# A nanobody against a TRAM domain-containing protein

The starting design is a nanobody (VHH) that lies across the strands and neighbouring loops of a TRAM domain-containing protein from Haloferacaceae.

Target sequence: MSAPTANKTEAYRRRKKHDARERLQRAAQYNVVIEEEPCESNSGNAKTPIEQVTTFVIPANFSLYRGQSVRVKIVDVGDSHALALAIAVLD

Starting nanobody: QVQLVESGGGLVQPGGSLRLSCAASRSVSSFLYAGWYRQAPGKERESVASHLGNGGTYYADSVKGRFTISRDNAKNTVYLQMNSLKPEDTAVYYCTTIGLEDVDDSWGQGTQVTVSS

Backbone model:
């Protein structure tokens, strides 16, 4: 499979980004597994993808750890990332 | 319920500055998230800036370096400082907040910003 040209690659990236944002809706809830625990490089947030969108997870009152199952609520869907709020620890 | 009132919009020339205010009926020190969105005619509402309760901030690529979100806990207010304004910044700007005790979204009525020569 040959690599796409610069114009095709950019159009593909725009379409992929648009499709991912259509799948993420503000206020929707997801059950996720934390991939990166809170750290300074993420401004104190955990991190995991949701619907292929890089998502920073606000810990709220929870202590979040890598591998932990958490229910989150989407609070913002930006250009290249989303923000979600931890609302429950599931395990 | 949290009530939000946006203000500070107006007509300004390119290169100018405006400061938007979002006054909240409850303390903003208890918010987990506050954000500014904007919507231009015929376009989808888009995220502009976000302020997390832990101090983190996020910005749309189109406004980085020009806009700053902040909060003043004493005045229960979230601000958006907009510098180096461009015609493409013309939109209705909305604020929203989310807190632990009030997890439902709260939105203001919006404030119009028009950047025109």
């Amino acid at each position: 499979m040959s690599a796409p040209t610069a114009n095709k690659t950019e159009a593909y990236r725009r379409r992929k980004k648009h499709d991912a944002r259509e799948r993420l809706q503000r206020a929707a809830q997801y059950n996720v597994v934390i991939e990166e625990e809170p750290c300074e490089s993420n401004s104190g947030n955990a991190k995991t993808p949701i619907e292929q969108v890089t998502t920073f997870v606000i810990p709220a009152n929870f202590s979040l750890y890598r591998g932990q199952s958490v229910r989150v609520k989407i609070v913002d869907v930006g250009d290249s990332h989303a923000l979600a709020l931890a609302i429950a620890v599931l395990d | 319920q949290v009530q939000l009132v946006e203000s500070g919009g107006g007509l300004v020339q390119p290169g100018g500055s405006l400061r938007l205010s979002c006054a909240a009926s409850r303390s903003v020190s208890s918010f987990l998230y506050a954000g500014w969105y904007r919507q231009a005619p015929g376009k989808e509402r888009e995220s502009v800036a976000s302020h997390l309760g832990n101090g983190g901030t996020y910005y749309a690529d189109s406004v980085k370096g020009r806009f700053t979100i902040s909060r003043d806990n004493a005045k229960n207010t979230v601000y958006l400082q907009m510098n180096s304004l461009k015609p493409e910044d013309t939109a209705v700007y909305y604020c929203t907040t989310i807190g632990l005790e009030d997890v439902d979204d709260s939105w203001g009525q919006g404030t119009q910003v028009t950047v025109s020569s």

Numbering runs sequentially along each chain, not by an antibody scheme. All structures and all gains or losses in binding are computed, and none has been checked by experiment.

The binder's CDR1 and CDR2 rest against a largely nonpolar surface formed by target Phe56, Ile58, Val75, Leu83 and Leu85. Binder Tyr37, Ser47 and Ser50 hydrogen-bond to target Asp76, while CDR3 reaches target Lys73, Val75 and Arg26. Each round modifies the running best and is compared with it.

## CDR1 and the strand carrying target Val75

In round 1, Tyr33Leu is predicted to lower affinity sharply. Binder Tyr33, in CDR1, packs against target Val75, Asp76 and Leu83, whereas the leucine variant cannot be placed reliably on the target. Leucine keeps nonpolar character but lacks the flat ring and hydroxyl, so hydrophobicity alone seems insufficient here.

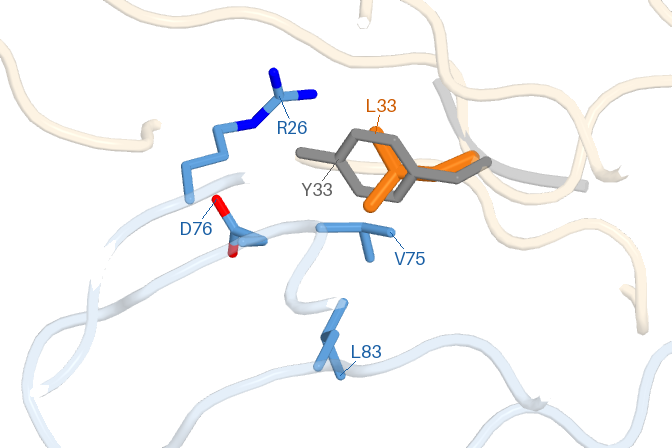
Tyr33Leu, laid onto the earlier design's pose, with the old side chain in gray, the new in orange, and target Arg26, Val75, Asp76 and Leu83 in blue. In every panel, a dashed line is a polar contact in that particular model; the text counts only contacts that most of the models share.

In round 2, Tyr33Arg appears in the model to impair binding severely. Arginine could in principle pair with target Asp76, but no dependable binding geometry emerges. A flexible, charged chain is probably a poor cover for target Val75 and Leu83, and target Arg26 nearby carries the same charge.

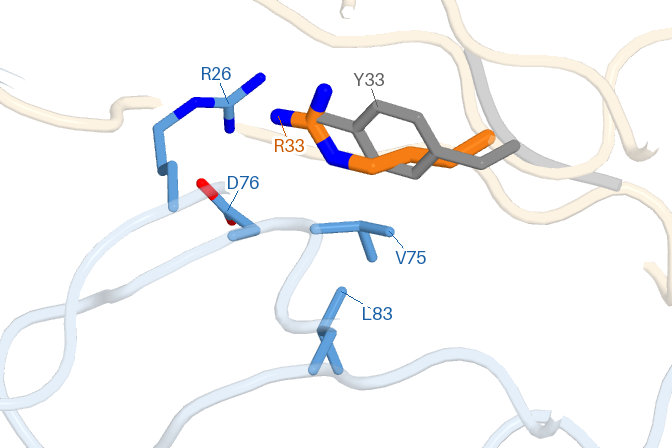
Tyr33Arg beside target Arg26, Val75, Asp76 and Leu83.

Round 3 introduces Leu32Ile, and predicted affinity stays about level with the running best. Binder Leu32 touches target Ala60 and Leu85, while isoleucine keeps only Leu85. The hydrogen bond from binder Asn54 to target Asn45 also disappears. Neither lost contact seems essential, but the replacement offers no advantage and is not kept.

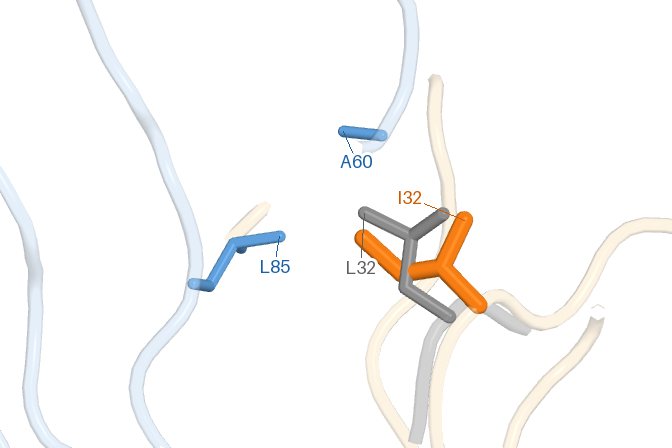
Leu32Ile with target Ala60 and Leu85.

Once Leu32Ile + Tyr33Asn + Asp104Ser is introduced in round 4, the nanobody is expected to bind far more weakly. Its position on the target becomes uncertain. Binder Asp104, in CDR3, only grazes target Lys73 beforehand, and Leu32Ile is tolerated alone. Exchanging the Tyr33 ring for a small amide is therefore the likeliest cause, though it is not isolated.

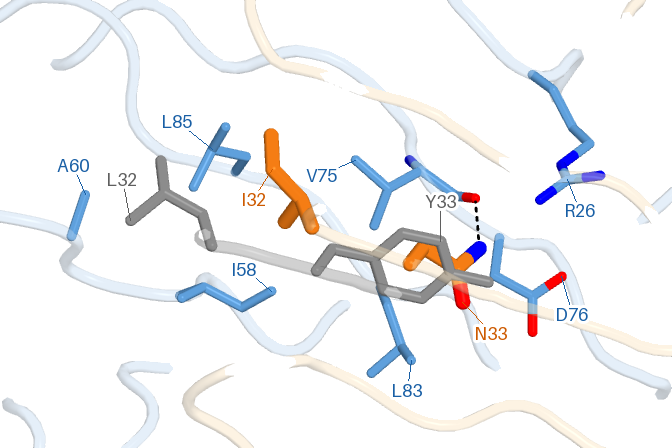
Tyr33Asn and Leu32Ile among target Ala60, Val75, Asp76, Leu83 and Leu85.

## CDR2 and the nonpolar face of the strands

The round 5 variant, Tyr58Asp + Ile98Val + Leu100Met, is computed to be affinity-lowering. Binder Tyr58, in CDR2, hydrogen-bonds to target Asn45 and packs against target Phe56, His81 and Leu83. In CDR3, binder Ile98 rests on target Val75, and Leu100 just brushes target Ala60 and Asn61. The variant has no trustworthy modelled complex. A short carboxylate in place of a ring on a nonpolar patch is a plausible cause, but the three effects cannot be separated here.

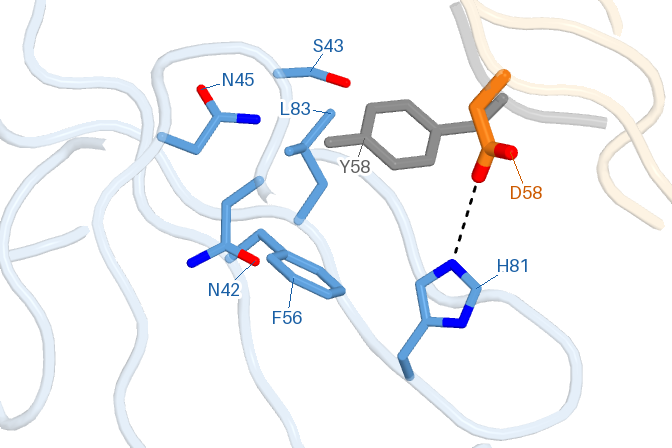
Tyr58Asp with target Asn45, Phe56, His81 and Leu83.

In round 6, Leu32Phe appears to have little effect on predicted binding. The larger CDR1 side chain keeps target Ala60 and Leu85 and also reaches target Asn61. There seems to be room for a ring but no reward for it, and the starting design remains the running best.

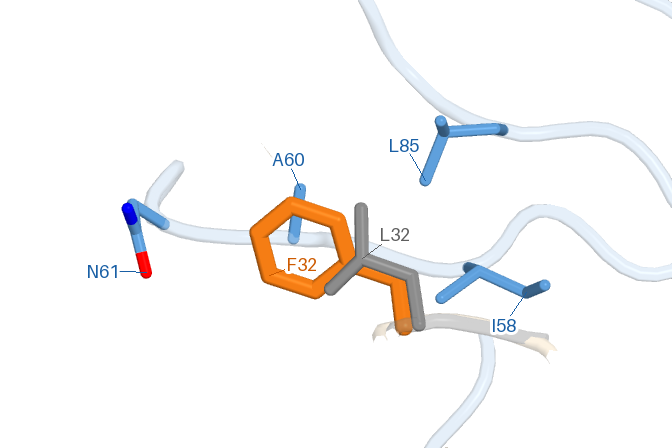
Leu32Phe near target Ile58, Ala60, Asn61 and Leu85.

Round 7 combines Gly56Ala + Tyr58Phe + Gly99Ala, and predicted affinity improves over the running best. Binder Phe58 gives up the hydrogen bond to target Asn45 but retains the packing on target Phe56, His81 and Leu83. Binder Ala56, in CDR2, lightly touches target Ser43, as the glycine does, and now Asn45 too. CDR3 position 99 makes no lasting target contact with either residue. Alanines may restrict loop flexibility, and phenylalanine is easier to bury than tyrosine, but this round cannot divide the credit. All three replacements are carried forward.

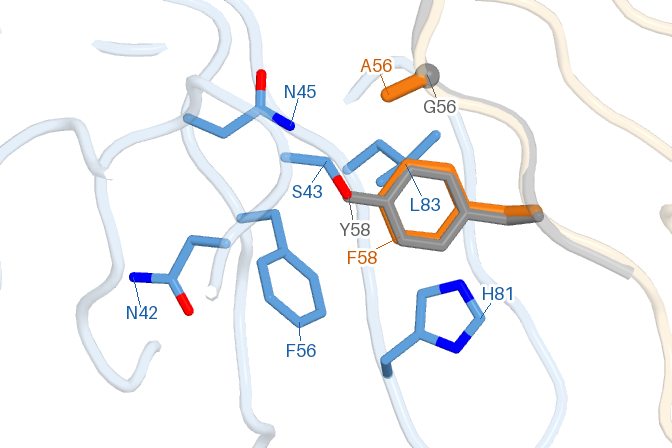
Tyr58Phe and Gly56Ala with target Ser43, Asn45, Phe56, His81 and Leu83.

With Leu52Val in round 8, the nanobody is modelled as neither a tighter nor a weaker binder. Leucine and valine at this CDR2 position both pack against target Ile58, so the shorter chain apparently suffices. The running best keeps Leu52.

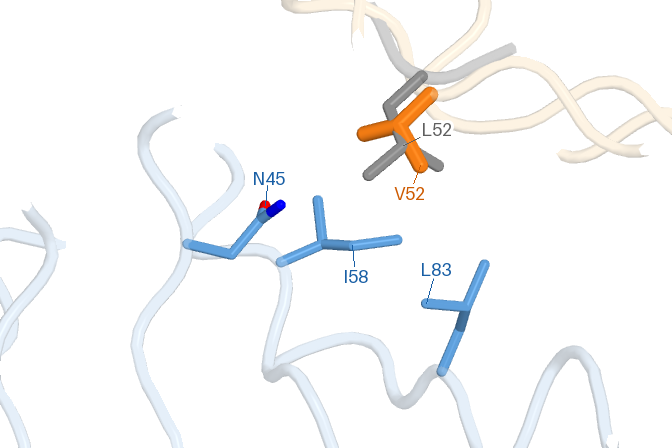
Leu52Val near target Asn45, Ile58 and Leu83.

In round 9, Leu52Phe is predicted to be affinity-lowering. The ring keeps target Ile58 and adds Val75 and Leu85, but the interface rearranges. Binder Ile98 moves from target Val75 to Lys73 and Leu85, and binder Val103 meets target Ile87. Meanwhile target Asp76 loses its packing with binder Tyr33 and its hydrogen bond with binder Tyr37. The bulky ring probably gains its new contacts by displacing more valuable ones.

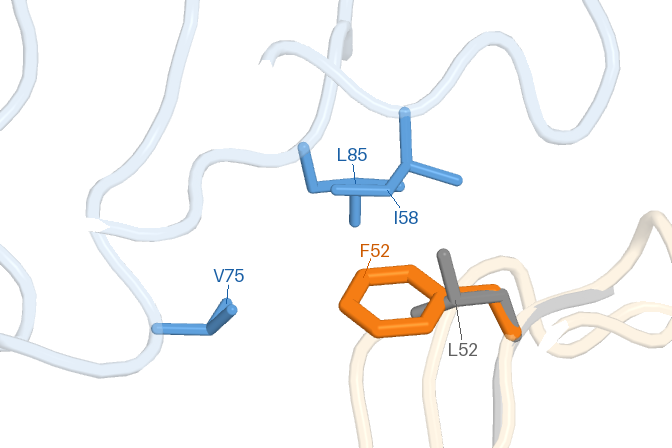
Leu52Phe, with the old binder laid onto the new pose, beside target Ile58, Val75 and Leu85.

## The surface around target Asp76 and Leu83

In round 10, Tyr33Gly appears to damage predicted binding badly. Glycine leaves no side chain to cover target Val75, Asp76 and Leu83, and no convincing complex is found. The rest of the interface seems unable to compensate.

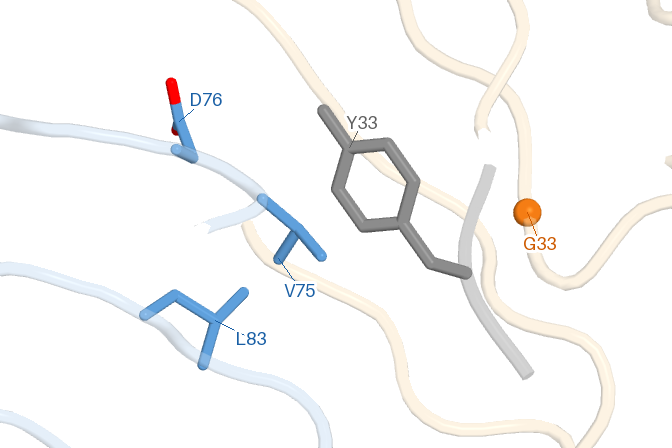
Tyr33Gly with target Val75, Asp76 and Leu83.

Round 11 tests Tyr33His, and computed affinity falls below that of the running best. Histidine still packs on target Val75 and Asp76 but no longer reaches Leu83, and a new hydrogen bond from binder Thr96 to target Arg26 does not make up the difference. The loss is milder than with leucine, arginine or glycine. This suggests that a flat ring does part of the job, and that tyrosine's greater reach matters as well.

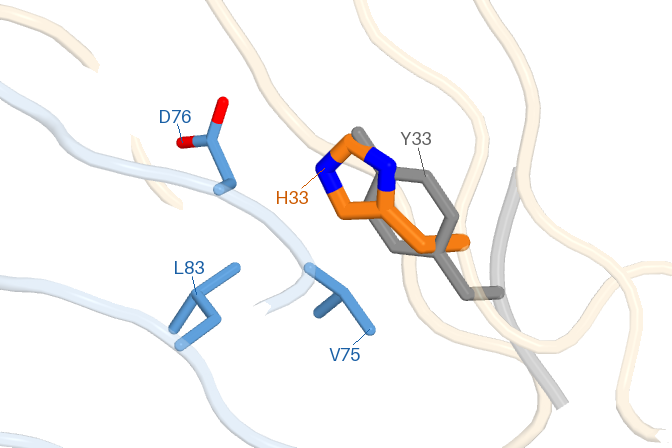
Tyr33His with target Val75, Asp76 and Leu83.

Once Leu32Met + Asn54His + Phe58Trp is introduced in round 12, the nanobody is predicted to become a much weaker binder. The replacements disturb three sites: binder Leu32 on target Ala60 and Leu85, binder Asn54 bonded to target Asn45 and the Ser43 backbone, and binder Phe58 on target Phe56, His81 and Leu83. No reliable pose shows what takes their place. Tryptophan may be too large, or histidine may miss the hydrogen bonds, but no single cause can be assigned.

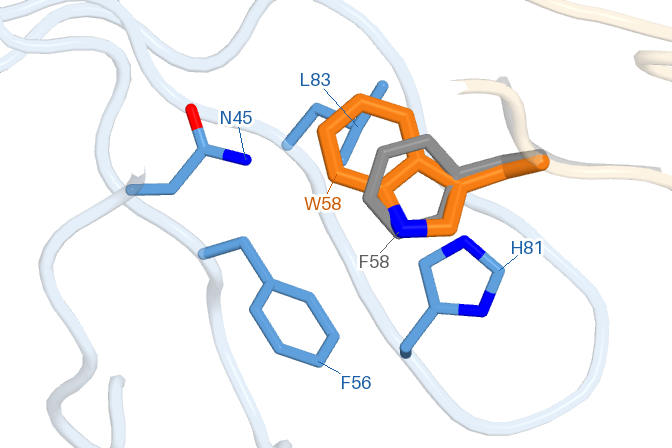
Phe58Trp, laid onto the earlier design's pose, with target Asn45, Phe56, His81 and Leu83.

In round 13, Phe58Met is computed to reduce affinity. Methionine keeps target Leu83 but loses Phe56 and His81. Both of those target side chains are rings, and a narrow, flexible chain probably cannot match the broad face that phenylalanine offers them.

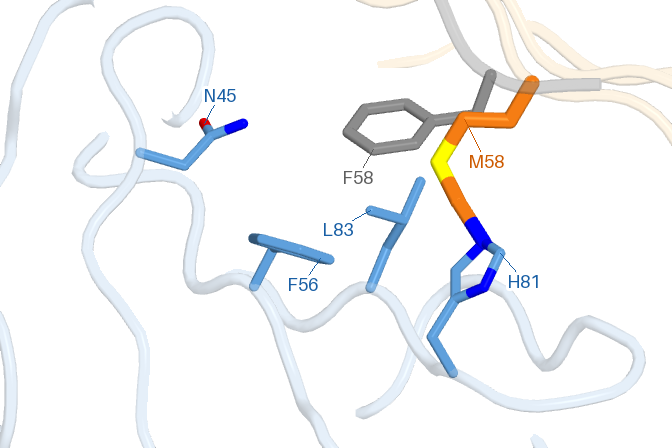
Phe58Met with target Asn45, Phe56, His81 and Leu83.

## Where the three CDRs meet the strands

In round 14, Ile98Val appears to improve modelled binding. Valine, one carbon shorter, keeps the CDR3 contact with target Val75, and framework Tyr37 of the binder gains packing against target Asp76. The smaller side chain may let the surfaces settle closer together. The result also makes this replacement an unlikely cause of the loss in round 5. Val98 joins the running best.

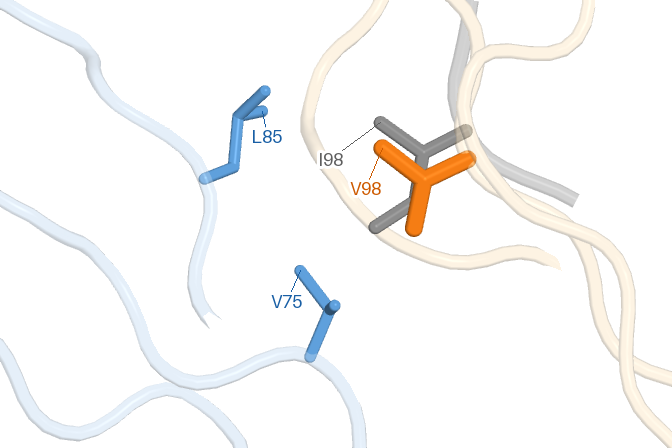
Ile98Val beside target Val75 and Leu85.

Round 15 makes the reversion Phe58Tyr, and predicted affinity is diminished versus the running best. The hydrogen bond to target Asn45 returns, and the ring still packs on target Phe56, His81 and Leu83. The contacts alone do not explain the loss, though the bond may fail to repay the cost of removing water from the hydroxyl. This isolated change supports a contribution from Tyr58Phe in round 7.

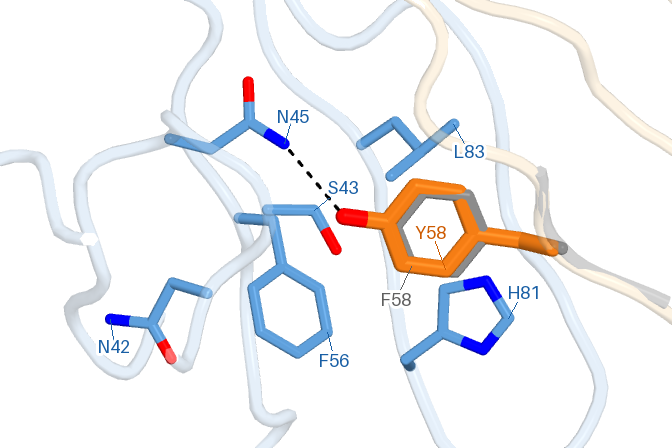
Phe58Tyr with target Ser43, Asn45, Phe56, His81 and Leu83.

With Leu32Val in round 16, the nanobody is expected to bind more tightly. Valine leaves target Ala60 and keeps Leu85, while binder Val103 gains packing against target Lys73. Isoleucine also leaves Ala60, without benefit in an earlier background, so that change cannot by itself explain the gain. The smaller valine may allow a slight adjustment that helps CDR3. It is carried forward.

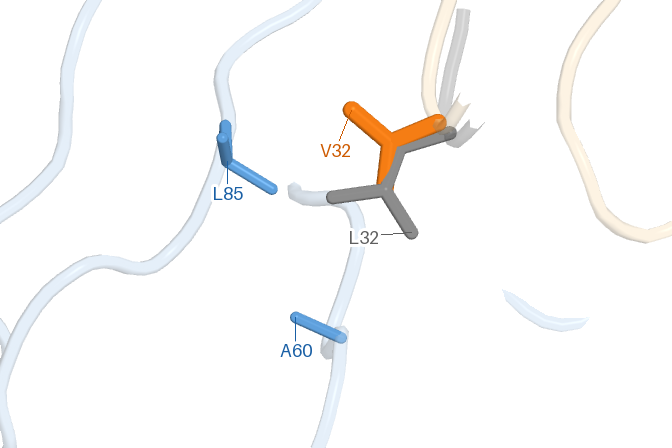
Leu32Val with target Ala60 and Leu85.

The round 17 variant, Tyr33Thr + Val98Ile + Asp105Glu, is predicted to lower affinity greatly. In the running best, binder Tyr33 hydrogen-bonds to target Arg26 and Asp76 in addition to its packing, whereas threonine merely grazes target Ile58. Binder Ile98 still meets target Val75, and binder Glu105 keeps the salt bridge to target Arg26 but not the packing. Target Asp76 also loses packing from binder Tyr37 and the hydrogen bond from binder Ser50, and the bond from binder Thr96 to target Arg26 breaks. Removing the tyrosine probably dominates, although undoing Ile98Val is likely to contribute.

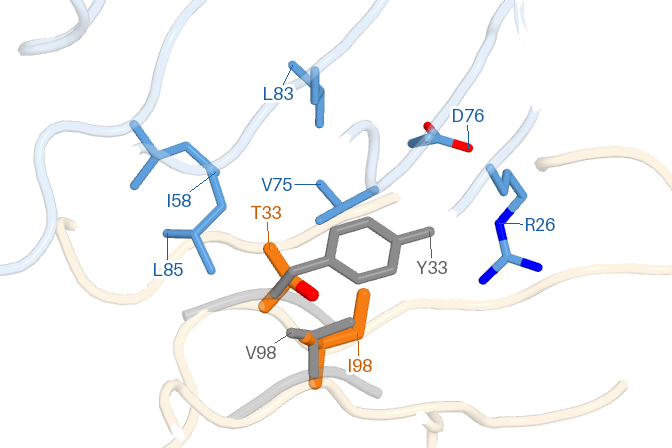
Tyr33Thr and Val98Ile among target Arg26, Ile58, Val75, Asp76, Leu83 and Leu85.

## The assembled interface

The best design overall comes from round 16 and carries Leu32Val + Gly56Ala + Tyr58Phe + Ile98Val + Gly99Ala. It is predicted to bind far better than the starting design, with moderate confidence in the modelled interface.

Final nanobody: QVQLVESGGGLVQPGGSLRLSCAASRSVSSFVYAGWYRQAPGKERESVASHLGNGATFYADSVKGRFTISRDNAKNTVYLQMNSLKPEDTAVYYCTTVALEDVDDSWGQGTQVTVSS

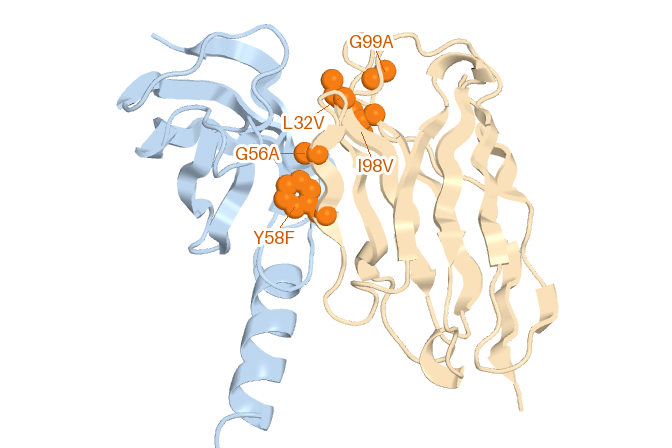
The whole final complex, with the target in pale blue, the binder in pale orange, and side chains that differ from the start as orange spheres.

The predictions favor two aromatic anchors on the binder. Position 33 calls for tyrosine, whose ring covers target Val75, Asp76 and Leu83 and whose hydroxyl can bond to target Arg26 and Asp76. Every alternative tried there fares worse. Position 58 favors phenylalanine against target Phe56, His81 and Leu83, ahead of tyrosine or methionine.

Around these anchors, the models prefer compact aliphatic side chains: valine at binder 32 on target Leu85, valine at 98 on target Val75, and leucine or valine at 52 on target Ile58. The alanines at binder 56 and 99 are compatible with this arrangement, but their separate value is unknown.

Polar contacts complete the modelled site, though their individual worth is largely untested. Binder Tyr37, Ser47 and Ser50 hydrogen-bond to target Asp76. Binder Glu46, Asp61, Asp104 and Asp105 form salt bridges with target Arg21, Lys17, Lys73 and Arg26, respectively, although the first two also lie near the like charge of target Asp79.

The predictions argue against removing either anchoring ring, placing a bulky ring at binder 52, or adding contacts at the expense of those around target Asp76.